# Nanobody replacements against a CopY family transcriptional regulator

The target was a CopY family transcriptional regulator from unclassified Candidatus Melainabacteria.

Target sequence: MNTKQGNLENIILNALWNLEENYHEEINVANIQFKINVNNKKWAYTTVKTVLDRLVEKKLVTRVKQGKKYCYRSKISRESAGETAIKNLLKRYYNDNFSEFLRAIEKVKDENLLVTTR

Starting nanobody, numbered sequentially along its chain: QVQLQESGGGLVQPGGSLRLSCAASGSSSIINNMGWYRQVPGKERELVATINIHGRTFFADSARGRFTISRGNAKNTVYLQMNNLKPEDTAVYYCWSFSASYSYEETWGQGTQVTVSS

All structures and binding outcomes here were predicted by computation, and none was measured.

## Trial 1: Asn33Thr, Ala100Val, Tyr104Val

The binder's Asn33 hydrogen-bonded to the backbone of target Lys75. In CDR3, Ala100 grazed the target helix around Thr84, and Tyr104 lay against target Leu60, Ile76 and Thr84. Replacing them was predicted to diminish binding greatly. No reliable pose emerged, so the cause could not be traced.

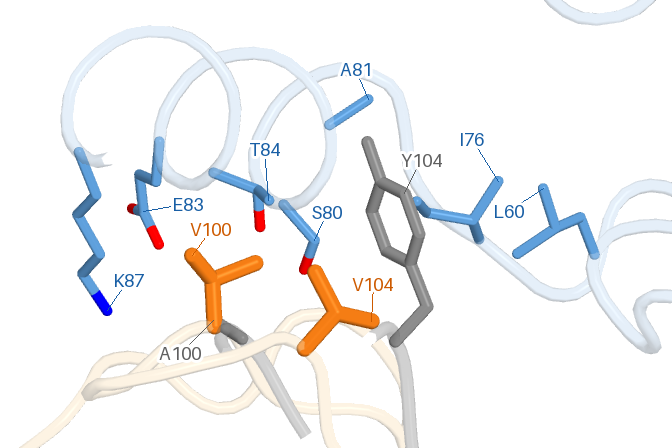
Tyr104Val and Ala100Val overlaid on the earlier pose, with old side chains gray, new ones orange, and target residues including Leu60, Ile76 and Thr84 blue. These views use one predicted model apiece and draw its polar contacts as dashes; the description keeps to bonds found in a majority of the models.

## Trial 2: Asn32Tyr

In CDR1, Asn32 touched target Glu79 and hydrogen-bonded to Ser80 and Glu83. Tyrosine made a far poorer predicted binder. It could not be placed confidently, perhaps because the ring did not fit these surroundings as the small amide had.

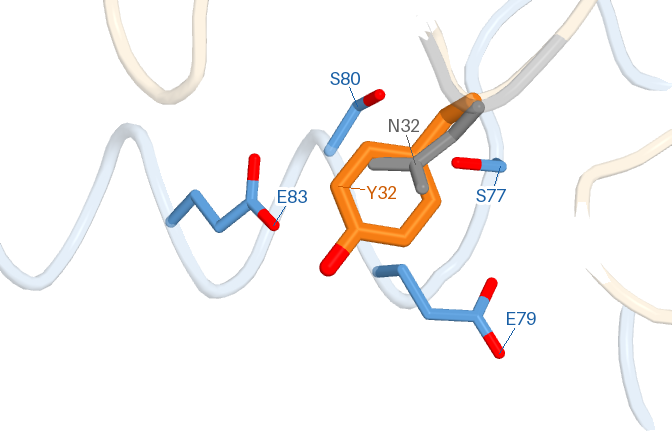
Asn32Tyr overlaid on the earlier pose near target Glu79, Ser80 and Glu83.

## Trial 3: Arg56Asn, Phe58Ile, Ser101Arg, Tyr104Ser

In CDR2, Arg56 contacted target Glu21 and Tyr23, and Phe58 covered target Val64 and Arg73. CDR3's Ser101 backbone bonded to target Thr84, which binder Tyr104 also touched. The variant was a poorer predicted binder, with no dependable pose. Removing aromatic surface may have contributed.

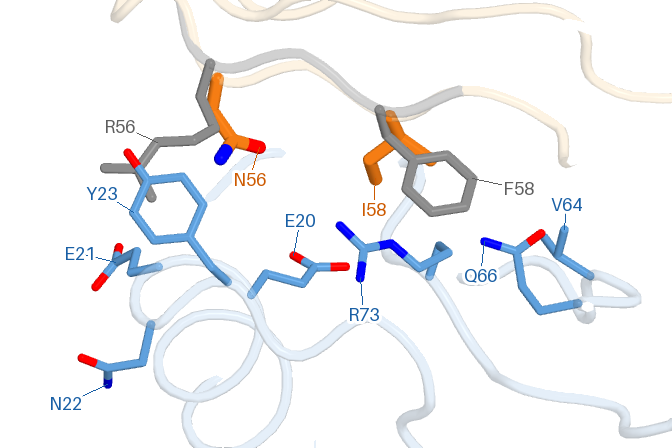
Arg56Asn and Phe58Ile overlaid on the earlier pose near target Glu21, Tyr23, Val64 and Arg73.

## Trial 4: Ile30Ser

CDR1's Ile30 had no lasting contact with the target. Serine was predicted to boost binding and entered the baseline. It hydrogen-bonded to target Glu83, suggesting that a small polar group suited this acidic neighbor better than an unused hydrocarbon.

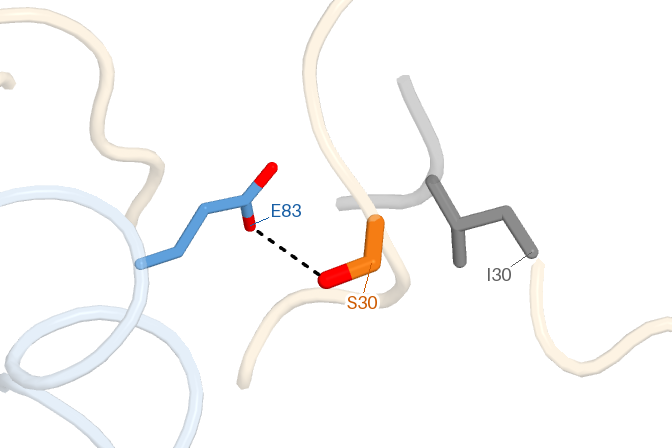
Ile30Ser beside target Glu83.

## Trial 5: Asn32Tyr

With Ser30 in place, the binder's Asn32 only brushed target Ser80. Tyrosine was again predicted to diminish binding sharply, and the pose was uncertain. Since asparagine had little contact to lose, trouble accommodating the ring seemed the likelier cause.

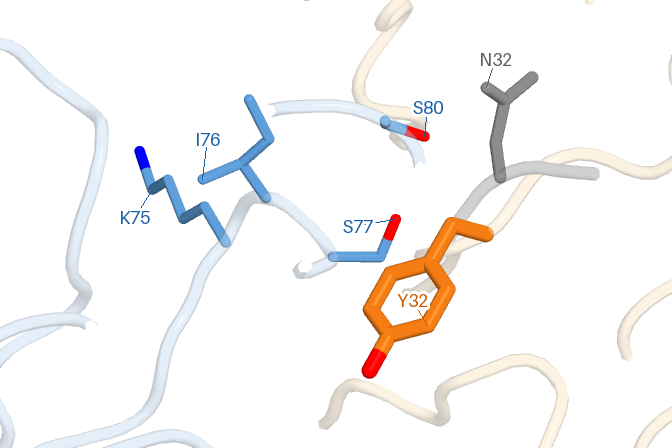
Asn32Tyr near target Ile76, Ser77 and Ser80.

## Trial 6: Asn33Thr, His54Tyr, Phe58Leu, Ala100Val

The binder's Asn33 bonded to the target's Lys75 backbone, His54 bonded to target Glu79, and Ala100 touched target Ser80. Binder Phe58 covered target Val64, Gln66, Cys71 and Arg73. Together, the replacements gave a better predicted binder, which became the baseline.

The pose shifted. Leu58 lay across the target's strands at Thr62, Arg63, Val64, Cys71 and Arg73. Tyr54 met target Trp17, Ser77 and the Arg78 backbone, Val100 reached target Ile76, and Thr33 kept the backbone bond. Better nonpolar packing plausibly helped, though no single replacement could be credited.

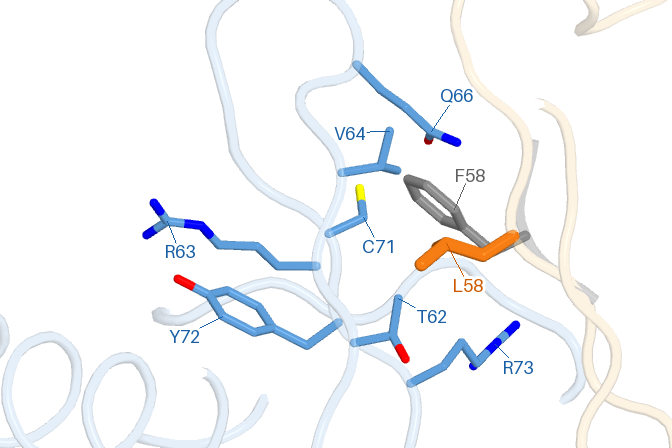
Phe58Leu near target Thr62, Val64, Cys71 and Arg73, with the old binder overlaid on the new pose.

## Trial 7: Asn32Tyr

The binder's Asn32 now rested on target Ile76 and hydrogen-bonded to Ser77 and Ser80. The replacement yielded a much poorer predicted binder. Tyr32 bonded to target Glu20 and touched Ser74, Ile76 and Ser77, but binder Asn52 lost its bonds to target Glu20 and Ser74. The ring apparently disturbed CDR2's existing polar network.

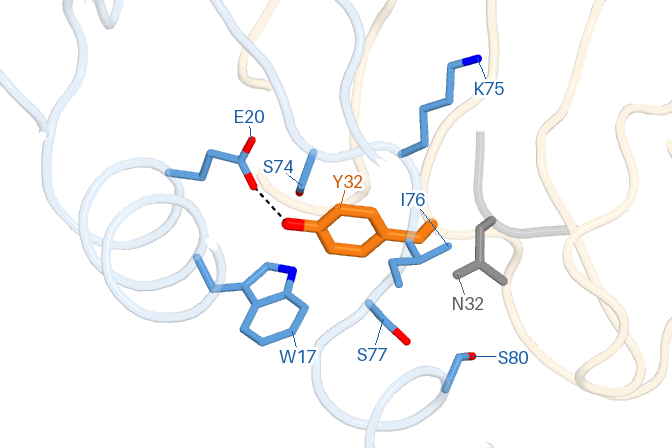
Asn32Tyr among target Glu20, Ser74, Ile76 and Ser77.

## Trial 8: Phe98Val

CDR3's Phe98 lay against target Lys59, Lys75 and Ile76. Valine left predicted binding about the same, and the baseline stood. Val98 only skimmed target Lys75 and Ile76, but new contacts elsewhere, including binder Ile53 against target Ser77, may have compensated.

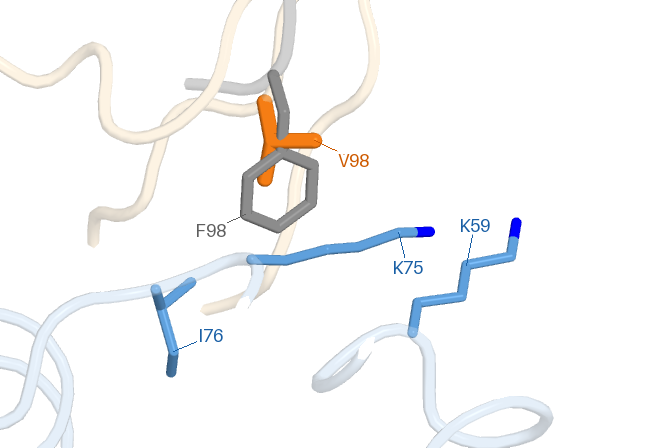
Phe98Val beside target Lys59, Lys75 and Ile76.

## Trial 9: Asn32Ser, Tyr54Asn, Arg56His, Thr57Glu

The binder's Asn32 bonded to target Ser77 and Ser80, and its Tyr54 touched target Trp17. Its Arg56 bonded to the target's Glu20 and Tyr23 backbones, and its Thr57 backbone to target Arg73. These replacements were predicted to diminish binding severely. Asn54 made no stable contact, Ser32 and His56 reached less of the target, and Glu57 kept the backbone bond. Shorter side chains probably left the interface underfilled.

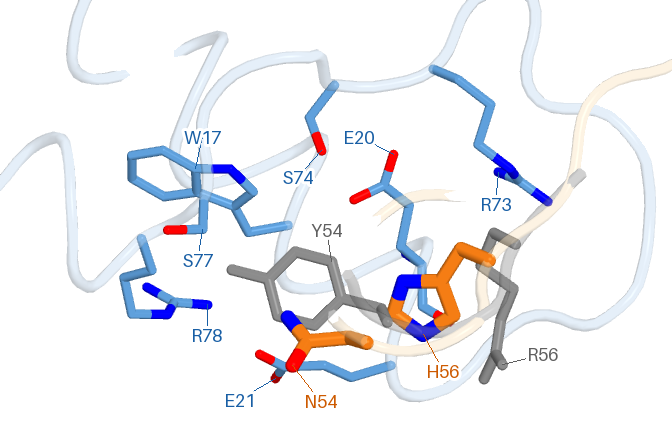
Arg56His and Tyr54Asn near target Trp17, Glu20, Arg73 and Ser77.

## Trial 10: Asn32Tyr, Arg56Leu, Glu106Asp

The binder's Asn32 contacted target Ile76, Ser77 and Ser80, and its Arg56 lay along target Glu20, His24 and Arg73. CDR3's Glu106 formed salt bridges with target Lys59 and Lys75. Predicted binding was essentially unchanged, so the baseline stayed.

Tyr32 sat as in trial 7, Leu56 touched target Glu20, Tyr23, Glu25 and Arg73, and the shorter Asp106 bridged only to target Lys75. Something had offset tyrosine's penalty, plausibly Leu56, which met the same target glutamate.

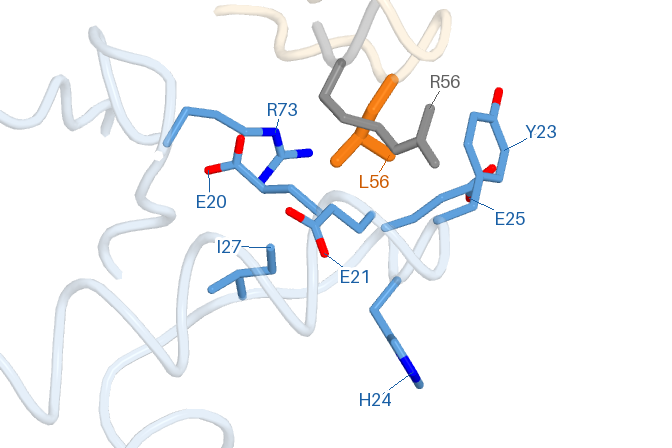
Arg56Leu among target Glu20, Tyr23, Glu25 and Arg73.

## Trial 11: Thr33Gln, Ile53Thr, Arg56Asn, Thr57Ile

On the binder, Thr33 held target Lys75, Ile53 grazed target Ser77, Arg56 bonded to target Glu20 and Tyr23, and Thr57 to target Arg73. The result was a far poorer predicted binder. Gln33 bonded to the target's Ser74 backbone, which binder Asn52 released, and Asn56 fell short of target Tyr23 and His24. Either change could have hurt, while contacts at positions 53 and 57 were unaltered.

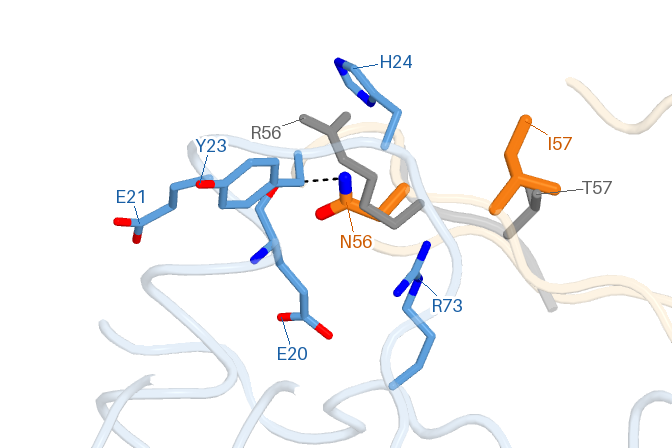
Arg56Asn and Thr57Ile near target Glu20, Tyr23, His24 and Arg73.

## Trial 12: Phe59Thr, Val100Asn, Tyr104Glu

The backbone of binder Phe59 bonded to target Gln66. In CDR3, Val100 touched target Ile76 and Ser80, and Tyr104 touched target Leu60 and Ile76. This set was predicted to diminish binding. Thr59 retained the backbone bond, but Asn100 and Glu104 found no steady partners, probably because polar groups suited the target's leucine and isoleucine patch poorly.

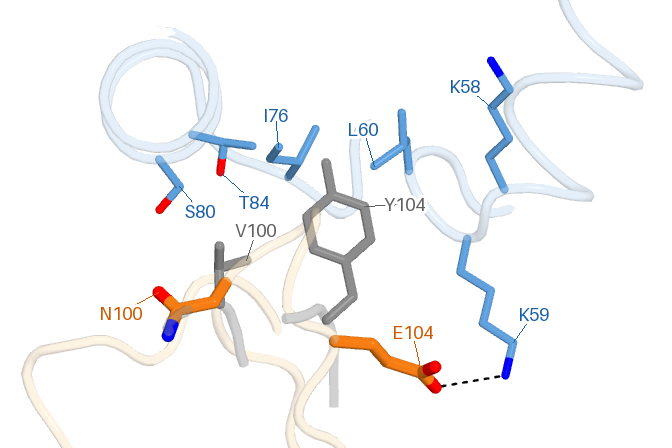
Val100Asn and Tyr104Glu near target Leu60, Ile76 and Ser80.

## Trial 13: Ser28Thr

Ser28 in CDR1 had no consistent target contact. Threonine made no appreciable difference to predicted binding and was not kept. It also stayed off the target, which presumably explained the tolerance.

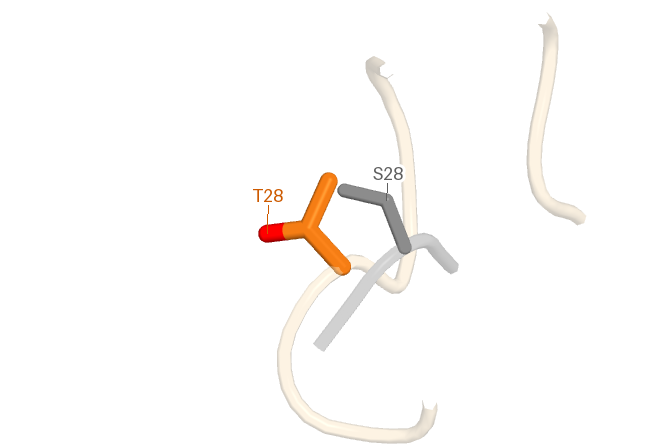
Ser28Thr, with no target residue close enough to draw.

## Trial 14: Asn32Pro, Tyr54Leu, Leu58His, Phe59Leu

The binder's Asn32 and Tyr54 both met target Ser77, its Leu58 covered the strands around target Val64, and its Phe59 backbone bonded to target Gln66. Replacing them produced a much poorer predicted binder. No trustworthy pose was available to explain this, although proline removes hydrogen-bond donors and histidine would bring polarity to a partly nonpolar surface.

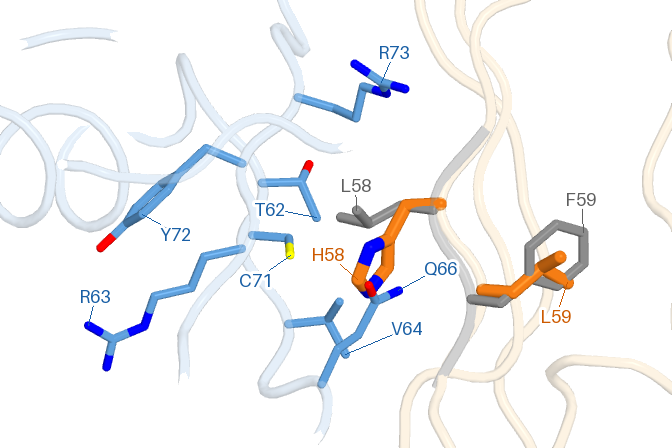
Leu58His and Phe59Leu overlaid on the earlier pose near target Val64, Gln66 and Arg73.

## Trial 15: Phe98Val, Tyr104Val, Glu106Asp

In CDR3, Phe98 touched target Lys59, Lys75 and Ile76, Tyr104 covered target Leu60 and Ile76, and Glu106 paired with those lysines. The smaller residues were predicted to boost binding and were carried forward.

Val98 touched target Lys75, Val104 met target Lys59 and Ile76, and Asp106 kept the bridge to target Lys75. Binder Thr33 gained a backbone-to-backbone bond with that lysine. A slimmer CDR3 may have seated more closely, although Phe98Val alone had been neutral.

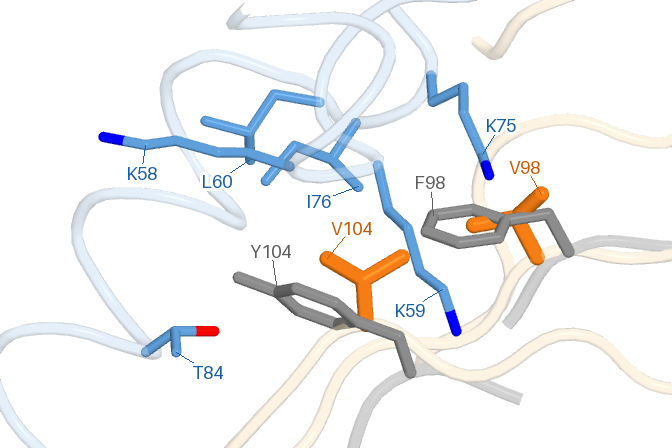
Tyr104Val and Phe98Val near target Lys59, Leu60, Lys75 and Ile76.

## Trial 16: Phe59Leu, Ser101Thr, Val104His

The backbones of binder Phe59 and Ser101 bonded to target Gln66 and Thr84 respectively, while binder Val104 touched target Lys59 and Ile76. This variant was a poorer predicted binder. Those backbone bonds survived and His104 met target Leu60 and Ile76, but binder Thr33 lost its newly gained bond. A larger residue at 104 might have hindered close seating, but the contacts offered little further explanation.

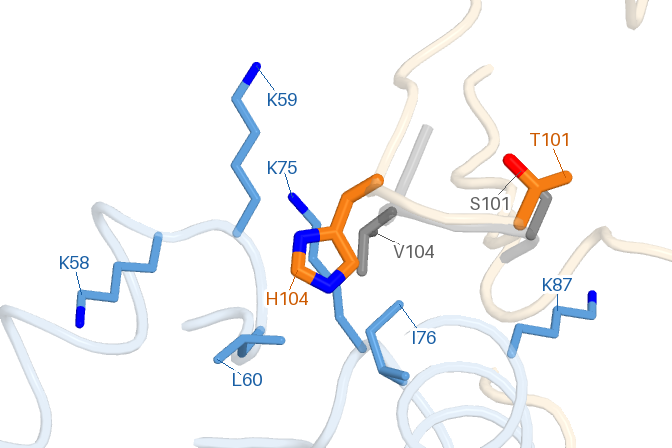
Val104His and Ser101Thr near target Leu60, Ile76 and Lys87.

## Trial 17: Ser28Thr, Asn32Tyr, Arg56Leu

On the binder, Ser28 had no steady partner, Asn32 contacted target Ile76, Ser77 and Ser80, and Arg56 contacted target Glu20, His24 and Arg73. The combination was predicted to boost binding and became the baseline.

Tyr32 bonded to target Glu20 and lay against Glu20, Ser74, Ile76 and Ser77. Leu56 covered target Glu20, Tyr23, Glu25 and Arg73, while Thr28 remained free. Tyrosine had fared badly whenever Arg56 was present, suggesting that leucine helped accommodate it. That pairing was never tested without another replacement.

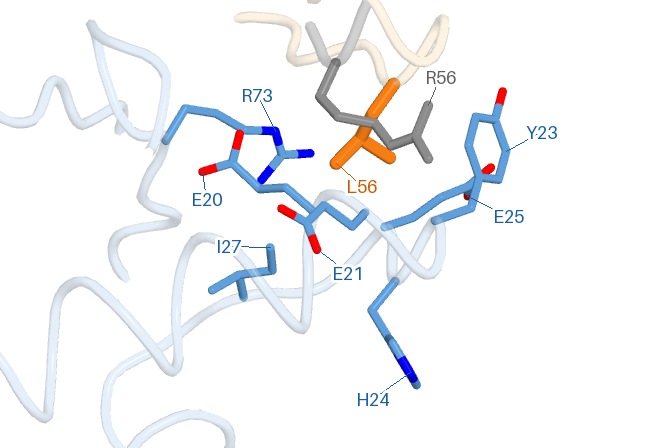
Arg56Leu beside target Glu20, Tyr23, Glu25 and Arg73.

## Trial 18: Tyr32Val

The binder's Tyr32 spanned target Glu20, Ser74, Ile76 and Ser77. Valine was predicted to diminish binding greatly and was dropped. It touched only target Ile76, and binder Asn52 lost its bond to target Glu20. In this setting, the ring's reach and hydroxyl probably mattered, and valine offered neither.

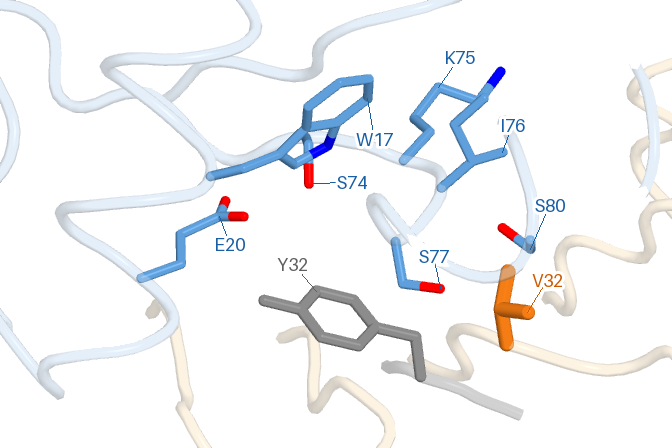
Tyr32Val near target Glu20, Ser74, Ile76 and Ser77.

## The final design and what the predictions favored

The best design came from trial 17 and was a far better predicted binder than the start, with a confidently modelled interface. It carried Ser28Thr, Ile30Ser, Asn32Tyr, Asn33Thr, His54Tyr, Arg56Leu, Phe58Leu, Phe98Val, Ala100Val, Tyr104Val and Glu106Asp.

Final sequence: QVQLQESGGGLVQPGGSLRLSCAASGSTSSIYTMGWYRQVPGKERELVATINIYGLTLFADSARGRFTISRGNAKNTVYLQMNNLKPEDTAVYYCWSVSVSYSVEDTWGQGTQVTVSS

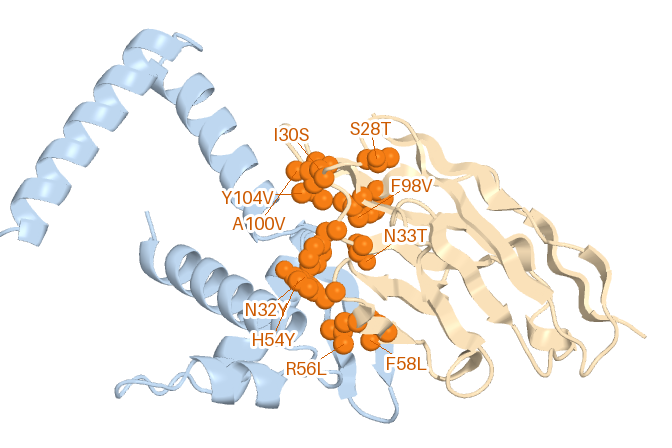
The final complex, with the target pale blue, the binder pale orange and side chains that differ from the start as orange spheres.

Around target Glu20, the predictions favored hydrogen bonds from binder Tyr32 and Asn52, with Leu56 and Tyr54 packed nearby. Binder Leu58 suited the strand surface at target Val64 and Arg73. In CDR3, compact nonpolar side chains at 100 and 104 suited target Ile76 and its neighbors, while Trp96, Val98 and an acidic residue at 106 held target Lys75. Binder positions 57, 59 and 101 contributed through their backbones.

The predictions disfavored Tyr32 alongside Arg56, and valine in place of an accommodated Tyr32. Combinations that shortened Tyr54, put asparagine or histidine at 56, or placed polar residues such as Asn100 and Glu104 against the target's nonpolar patch also fared poorly, though those replacements were never isolated.